Shaping a minibinder for integration host factor beta

An aspartate sits among the greasy side chains of one helix in integration host factor subunit beta from Halomonas organivorans, a negative charge in otherwise oily company. That helix, a neighboring strand and nearby loops form the site for a 64-residue minibinder.

Target sequence: MTKSELIEQIAMRQPELSVKDVEAAVRMILDDITDTLADGGRVEIRGFGSFSLHYREPRIGRNPKTGEPVALDGKFVPHFKPGKELREQVDASRALGY

Starting binder: GKDIPARIFILKFKDKDGEDRLLVYIFPENSKDLFIYIIPADAPDKTVKVDINGQEYTIKIPDQ

Predicted structure:
Amino acid sequence: MTKSELIEQIAMRQPELSVKDVEAAVRMILDDITDTLADGGRVEIRGFGSFSLHYREPRIGRNPKTGEPVALDGKFVPHFKPGKELREQVDASRALGY
Amino acid sequence: GKDIPARIFILKFKDKDGEDRLLVYIFPENSKDLFIYIIPADAPDKTVKVDINGQEYTIKIPDQ
Repeated sequence: MTKSELIEQIAMRQPELSVKDVEAAVRMILDDITDTLADGGRVEIRGFGSFSLHYREPRIGRNPKTGEPVALDGKFVPHFKPGKELREQVDASRALGY
Repeated sequence: GKDIPARIFILKFKDKDGEDRLLVYIFPENSKDLFIYIIPADAPDKTVKVDINGQEYTIKIPDQ
């Protein structure tokens, strides 16, 4: 499902919101998540999961063309942790055959 | 403190089952964190609990 498809599906359920209103709301949600992480904050979405920053330590990688070692600096990267409800729904849908 | 000031934004919408819900954004003044809740639009108790650095706080959602 693409962002545009998501916006259309949500808008179909909103008698008082246009497609443009829903697009603006979706963009606001995504921008607020991005800005919170960029400022060093966490985002918690109840019943879904949380976003935070994890530090990736410096390491030795390889140049994919030459195979030679390359030093990779440490940096903060975004990380998503699924909540209990989300994990349980995924487990229920695929794991029941064992 | 048991309660903390927060900026709160609220949007009413219909969920996939056609029920009225509130999308609630909470920006606590003592944190850079964002909390996002979805609650029934007719919920009788409009308080939510947030965890900031291991401390639990209660935030009241303004009536609509």

Every structure and binding effect here is a computed estimate that only experiments could confirm. At the start, the binder's third strand pairs with the target's backbone at Arg42, Glu44 and Arg46, while its second strand lies against the helix at target Ile29 and Asp32. Each mutant is compared with the template, the best design so far, and mutations always refer to the binder.

What do Y25F and L34P do in the second and third strands? Prediction: The pair is strongly deleterious, and the model cannot place the mutant reliably. In the template, binder Leu34 rests against target Asp32, Thr36 and Val43 and makes backbone hydrogen bonds with Arg42 and Glu44. Proline has no amide hydrogen to donate, so it probably disrupts this pairing, though the loss of binder Tyr25's hydroxyl may also matter.

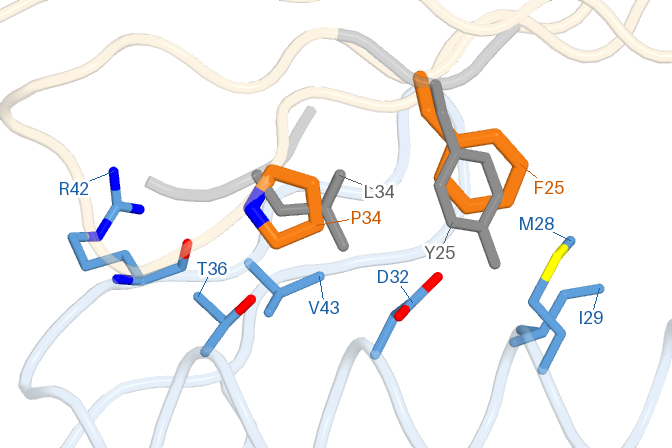
L34P and Y25F laid onto the template's pose near target Ile29, Asp32, Thr36 and Val43, with old side chains gray, new ones orange and target residues blue. Throughout, dashed lines are the polar contacts of just the one model drawn; some don't hold up in repeat predictions, and the text doesn't count them.

How about replacing two phenylalanines, with F27I and F35H? Prediction: The modelled interaction gets weaker. Binder Phe27 grazes target Asp32 and Thr36, whereas isoleucine makes no lasting contact. Binder Phe35 lies against target Glu44, which histidine only brushes. Both phenyl rings may supply useful surface.

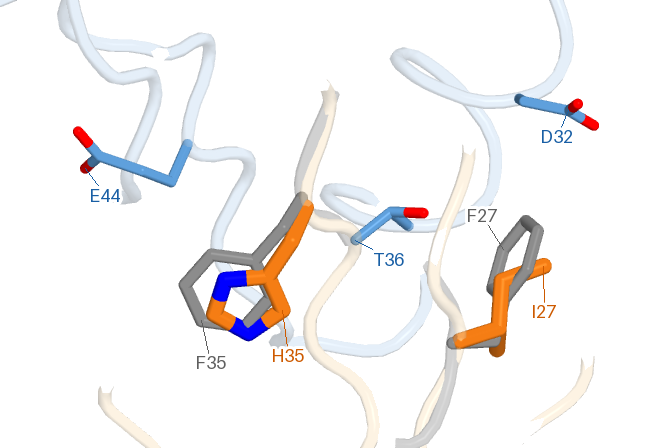
F35H and F27I with target Asp32, Thr36 and Glu44.

What happens with L11T and D15I in the first strand? Prediction: They are computed to be unfavorable. The binder loses light contacts from Leu11 to target Ala25 and from Asp15 to target Arg13. Binder Tyr25 gains a hydrogen bond to target Asp32 but leaves Ile29, and binder Lys14 leaves target Pro15, suggesting a looser fit overall.

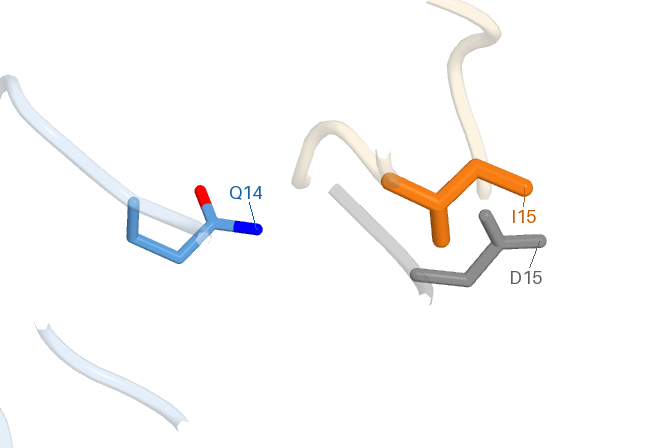
D15I with target Gln14.

Can histidines serve in the loop and third strand, as K32H and F35H? Prediction: This mutant is less likely to bind, by the model, and its placement is uncertain. The template's Lys32 hydrogen bonds to the backbone of target Asp39, which the shorter histidine may struggle to reach. Binder Phe35, the partner of target Glu44, changes too, so the cause stays open.

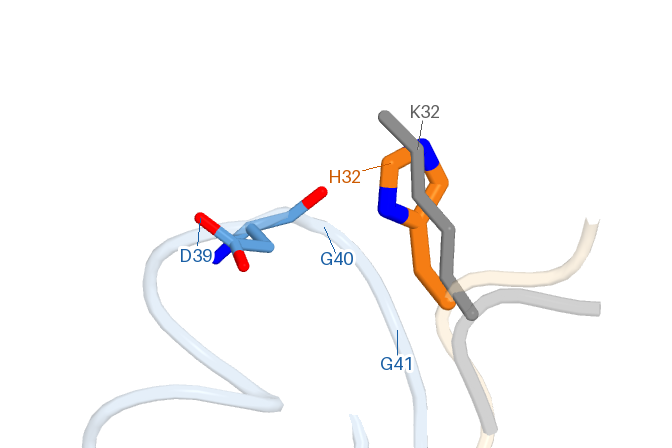
K32H with target Asp39, Gly40 and Gly41.

What comes of D3E and Y37D? Prediction: The pair is beneficial, and this mutant becomes the template. Binder Tyr37 leans on target Arg46, and aspartate keeps that contact while adding a salt bridge. Binder position 3, in a loop, has no stable contact before or after. The charge pairing is the likelier explanation, although neither mutation is tested alone.

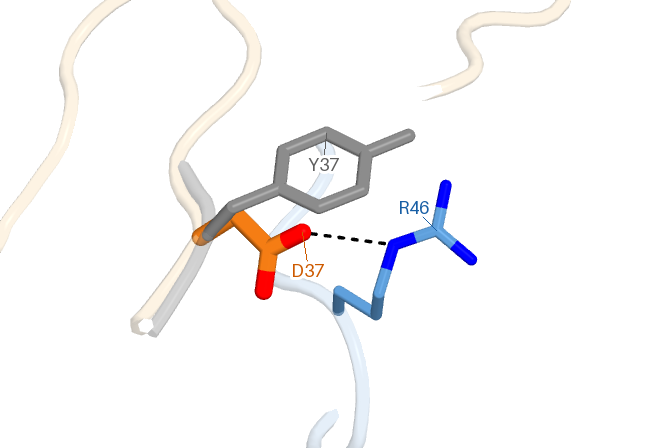
Y37D with target Arg46.

How does the new template respond to K14T and D33Q? Prediction: Binding is severely impaired, with no dependable pose to inspect. In the template, binder Lys14 has a backbone hydrogen bond to target Gln14 and nestles against Pro15, while binder Asp33 hydrogen bonds to the backbone of target Arg42. Changing both may unsettle two separate edges of the interface.

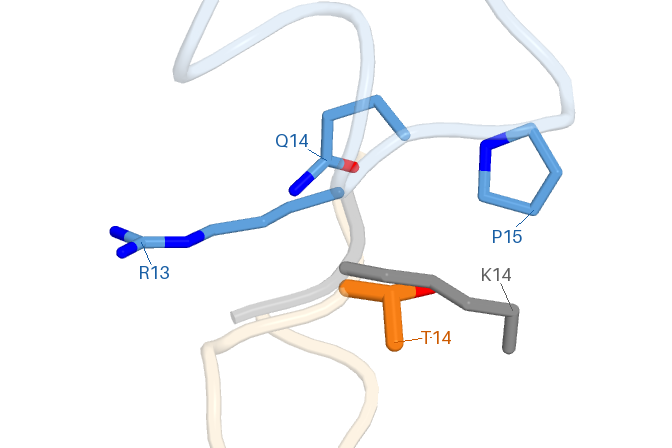
K14T with target Arg13, Gln14 and Pro15.

What about F13L in the first strand with L34W in the third? Prediction: The modelled interaction gets much weaker, and the mutant's position is unresolved. Binder Phe13 only skims target Gln14, but binder Leu34 fits among target Asp32, Thr36 and Val43. Tryptophan is plausibly too bulky for that space between helix and strand.

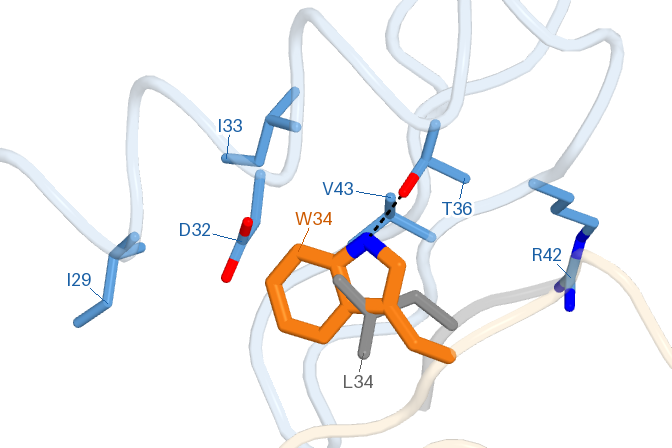
L34W with target Ile29, Asp32, Ile33, Thr36, Arg42 and Val43.

Does K32H behave differently alongside F35R? Prediction: This combination is strongly unfavorable, again without a trustworthy pose. An arginine replacing binder Phe35 could in principle pair with target Glu44, but nothing shows that it does. Since K32H appears in both mutants, the larger predicted loss here suggests that arginine suits position 35 less than histidine does.

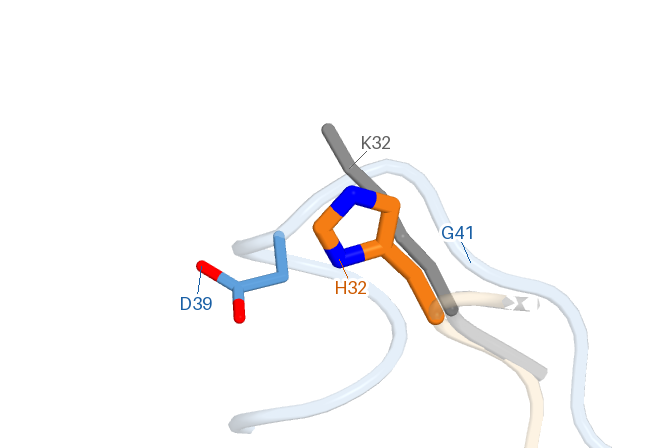
K32H with target Asp39 and Gly41.

What if the second strand takes L23E and F27Y? Prediction: The mutations are deleterious. Binder Tyr27 gains a hydrogen bond to target Asp32, but Glu23 hardly reaches target Ile29, which leucine covers. The binder's Lys14 and Tyr25 also slip off target Pro15 and Asp32, respectively. Putting a charge beside a hydrophobic helix residue probably costs more than the new bond returns.

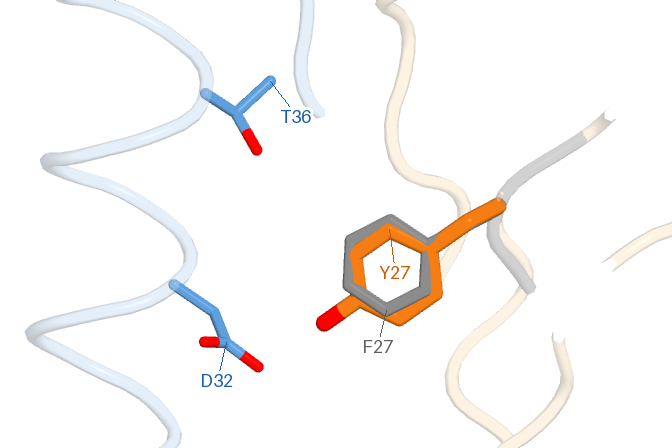
F27Y with target Asp32 and Thr36.

How do the neighboring mutations D33K and L34N fare? Prediction: They impair binding. Binder Lys33 forms a salt bridge with target Glu44, but sits near the like-charged Arg42 and lacks aspartate's hydrogen bond to its backbone. Binder Asn34 keeps the strand pairing and hydrogen bonds to target Thr36, yet gives up leucine's nonpolar contacts. New polar bonds, it seems, do not make up the difference.

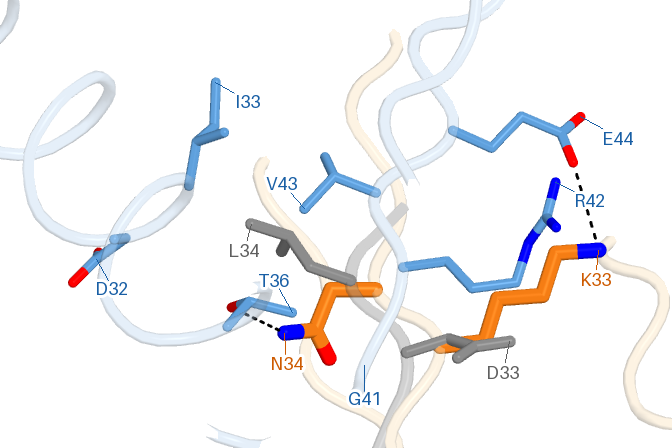
L34N and D33K with target Asp32, Thr36, Arg42, Val43 and Glu44.

What is the effect of L11E with K32A? Prediction: The model rates this mutant less likely to bind. Binder Glu11 loses leucine's light touch on target Ala25, and binder Ala32 has no side chain able to hydrogen bond to the backbone of target Asp39. Contacts with target Pro15 and Ile29 fade too. As with threonine, a polar residue at binder position 11 may be a poor match for the helix.

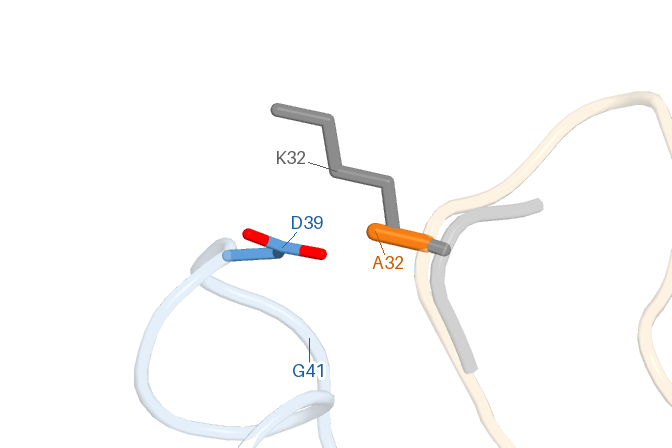
K32A with target Asp39 and Gly41.

And I36V with D37L, further along the third strand? Prediction: The pair is neutral, so the template stays. Binder Val36 preserves the backbone bonds to target Glu44 and Arg46 and the contact with Ile45. Binder Leu37 still lies along target Arg46, without a salt bridge. That bridge therefore looks dispensable, at least in this combination.

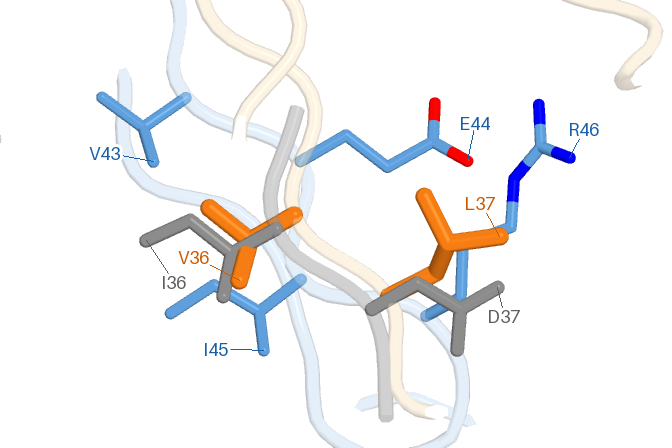
I36V and D37L with target Val43, Glu44, Ile45 and Arg46.

What follows from K16A and Y25N? Prediction: The modelled interaction gets much stronger, and both mutations enter the template. Binder Tyr25 lies against target Ile29 and Asp32 and hydrogen bonds to the Ile29 backbone; the smaller asparagine hydrogen bonds to Asp32 instead. Binder Leu34 and Ile36 now reach target Ile33, as though removing the ring lets the sheet settle against the helix. K16A takes a positive charge away from target Arg13, which could also contribute.

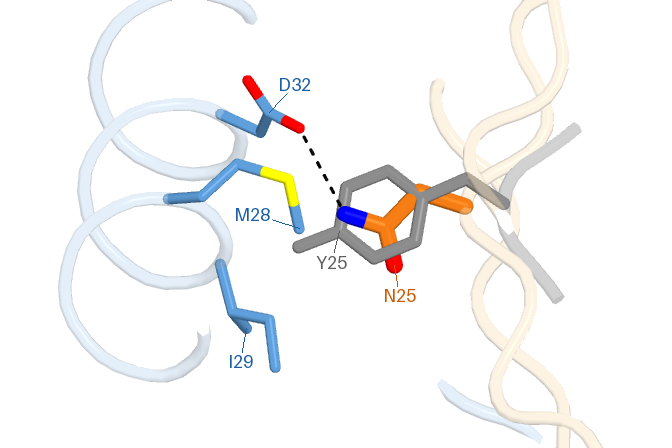
Y25N with target Met28, Ile29 and Asp32.

How do F9E and L11F play out in the first strand? Prediction: Together they are favorable, and the template takes both. Binder Leu11 only brushes target Leu17 and Ala25, whereas phenylalanine spreads over Ala25, Met28 and Ile29. Binder Glu9 meets target Met28 more fully than Phe9 does, although it brings a like charge near Asp32. Better coverage of the helix's hydrophobic face is the probable gain.

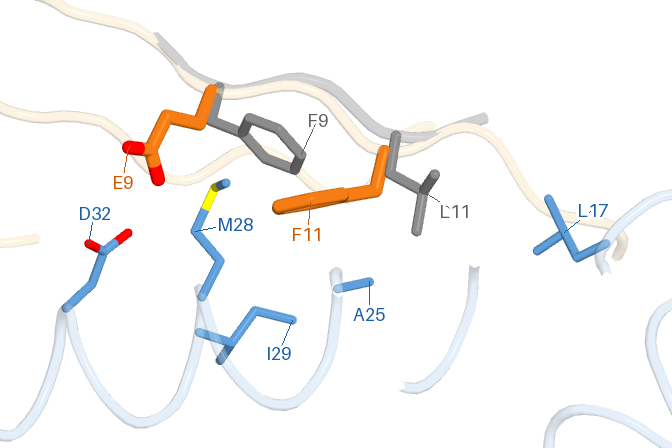
L11F and F9E with target Leu17, Ala25, Met28, Ile29 and Asp32.

What do F27R and F35H do to this template? Prediction: They are highly deleterious. Binder Arg27 makes a salt bridge with target Asp32 and a hydrogen bond to Thr36, but His35 scarcely meets target Glu44. The binder's first strand also loses contacts with target Met28, Ile29 and Pro15. An attractive charge pair apparently cannot offset a poorer fit elsewhere.

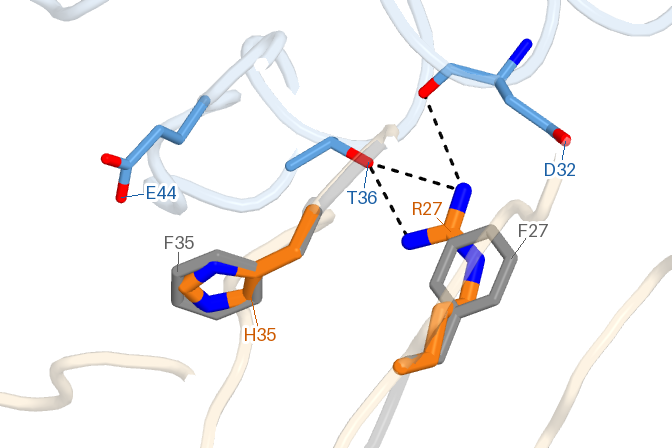
F27R and F35H with target Asp32, Thr36 and Glu44.

What about a charge reversal, K32D, with the isomer swap L34I? Prediction: The mutant is far less likely to bind. The binder's new aspartate loses the hydrogen bond to the backbone of target Asp39 and puts a negative charge near that acidic residue. Binder Ile34 keeps the strand pairing, but both it and Ile36 lose target Ile33. Leucine's exact shape may matter as well as its greasiness.

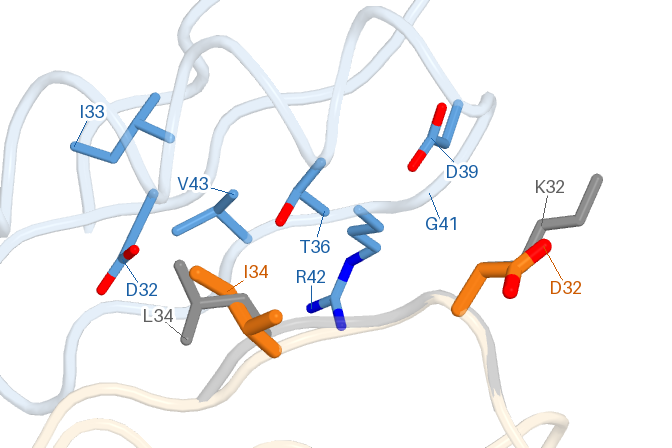
L34I and K32D with target Asp32, Ile33, Thr36, Asp39 and Val43.

How does the binder respond to K14E and D33L? Prediction: The modelled interaction weakens. Binder Glu14 retains lysine's contacts with target Gln14 and Pro15, though its charge may sit poorly near Glu16. Binder Leu33 still touches target Arg42 but cannot make aspartate's hydrogen bond. That is the clearest loss, even as binder Lys32 picks up a backbone bond to the same arginine.

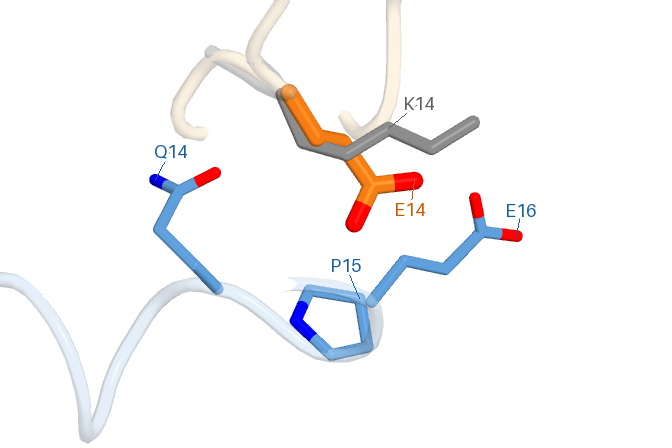
K14E with target Gln14, Pro15 and Glu16.

What happens when E9L joins L34K? Prediction: The pair is computed to be very unfavorable. Binder Leu9 removes the like charge near target Asp32 but only grazes Met28. Binder Lys34 forms a salt bridge with target Asp32 while losing Ile33, and binder Asn25 no longer bonds to that aspartate. The lysine may be taking over Asn25's partner while carrying a charge into a largely nonpolar space.

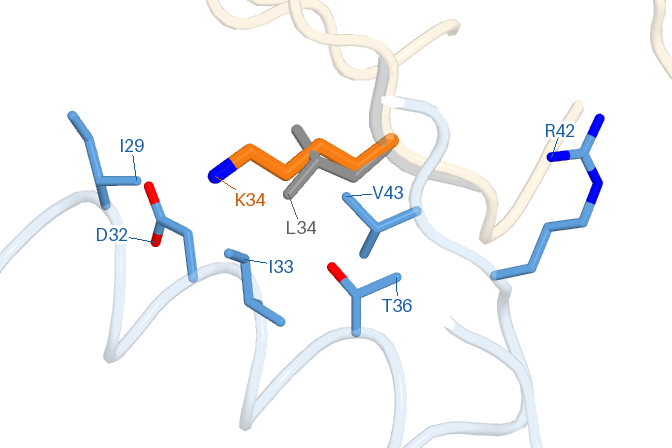
L34K with target Ile29, Asp32, Ile33, Thr36, Arg42 and Val43.

What results from F27Y with I36A? Prediction: Binding is sharply impaired. Binder Tyr27 adds a hydrogen bond to target Asp32. Binder Ala36 keeps its backbone bonds and the contact with target Ile45 but no longer reaches Ile33, and binder Phe11 loses target Ile29. Alanine probably leaves a gap, although the tyrosine, seen in two weaker mutants, may share the cost.

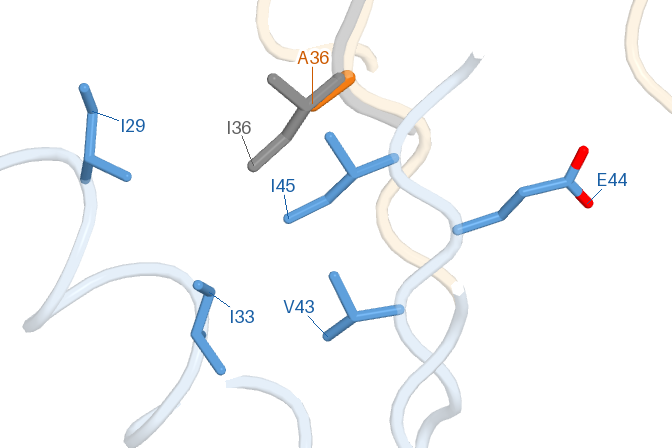
I36A with target Ile29, Ile33, Val43, Glu44 and Ile45.

The best design overall carries D3E, F9E, L11F, K16A, Y25N and Y37D. It is predicted to bind much better than the starting binder, and its interface is modelled with confidence.

Final binder: GKEIPARIEIFKFKDADGEDRLLVNIFPENSKDLFIDIIPADAPDKTVKVDINGQEYTIKIPDQ

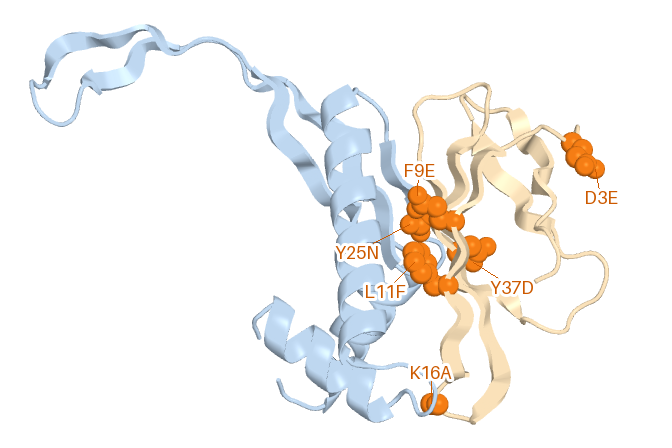
The final complex, with the target pale blue, the binder pale orange and side chains that differ from the start as orange spheres.

So what does this target want? The predictions favor a binder strand paired with the backbone of target Arg42, Glu44 and Arg46, backed by hydrophobic side chains against the helix. On the binder, that means leucine at 34, isoleucine or perhaps valine at 36, phenylalanine at 11 and leucine at 23, together covering target Ala25, Met28, Ile29, Ile33, Val43 and Ile45. Phenylalanines at binder positions 27 and 35 lie against target Asp32 and Glu44.

Among the binder's polar residues, the model favors a small hydrogen bond donor, Asn25, for target Asp32, and keeps Lys14, Lys32 and Asp33 at the edges. Position 37, beside target Arg46, accepts aspartate or, in the one combination tried, leucine. Because mutations come in pairs, each preference is an inference. The predictions argue against proline, extra bulk or polarity at binder position 34, alanine at 36, polar residues at 11 and 23, and any new salt bridge that comes at the expense of hydrophobic fit.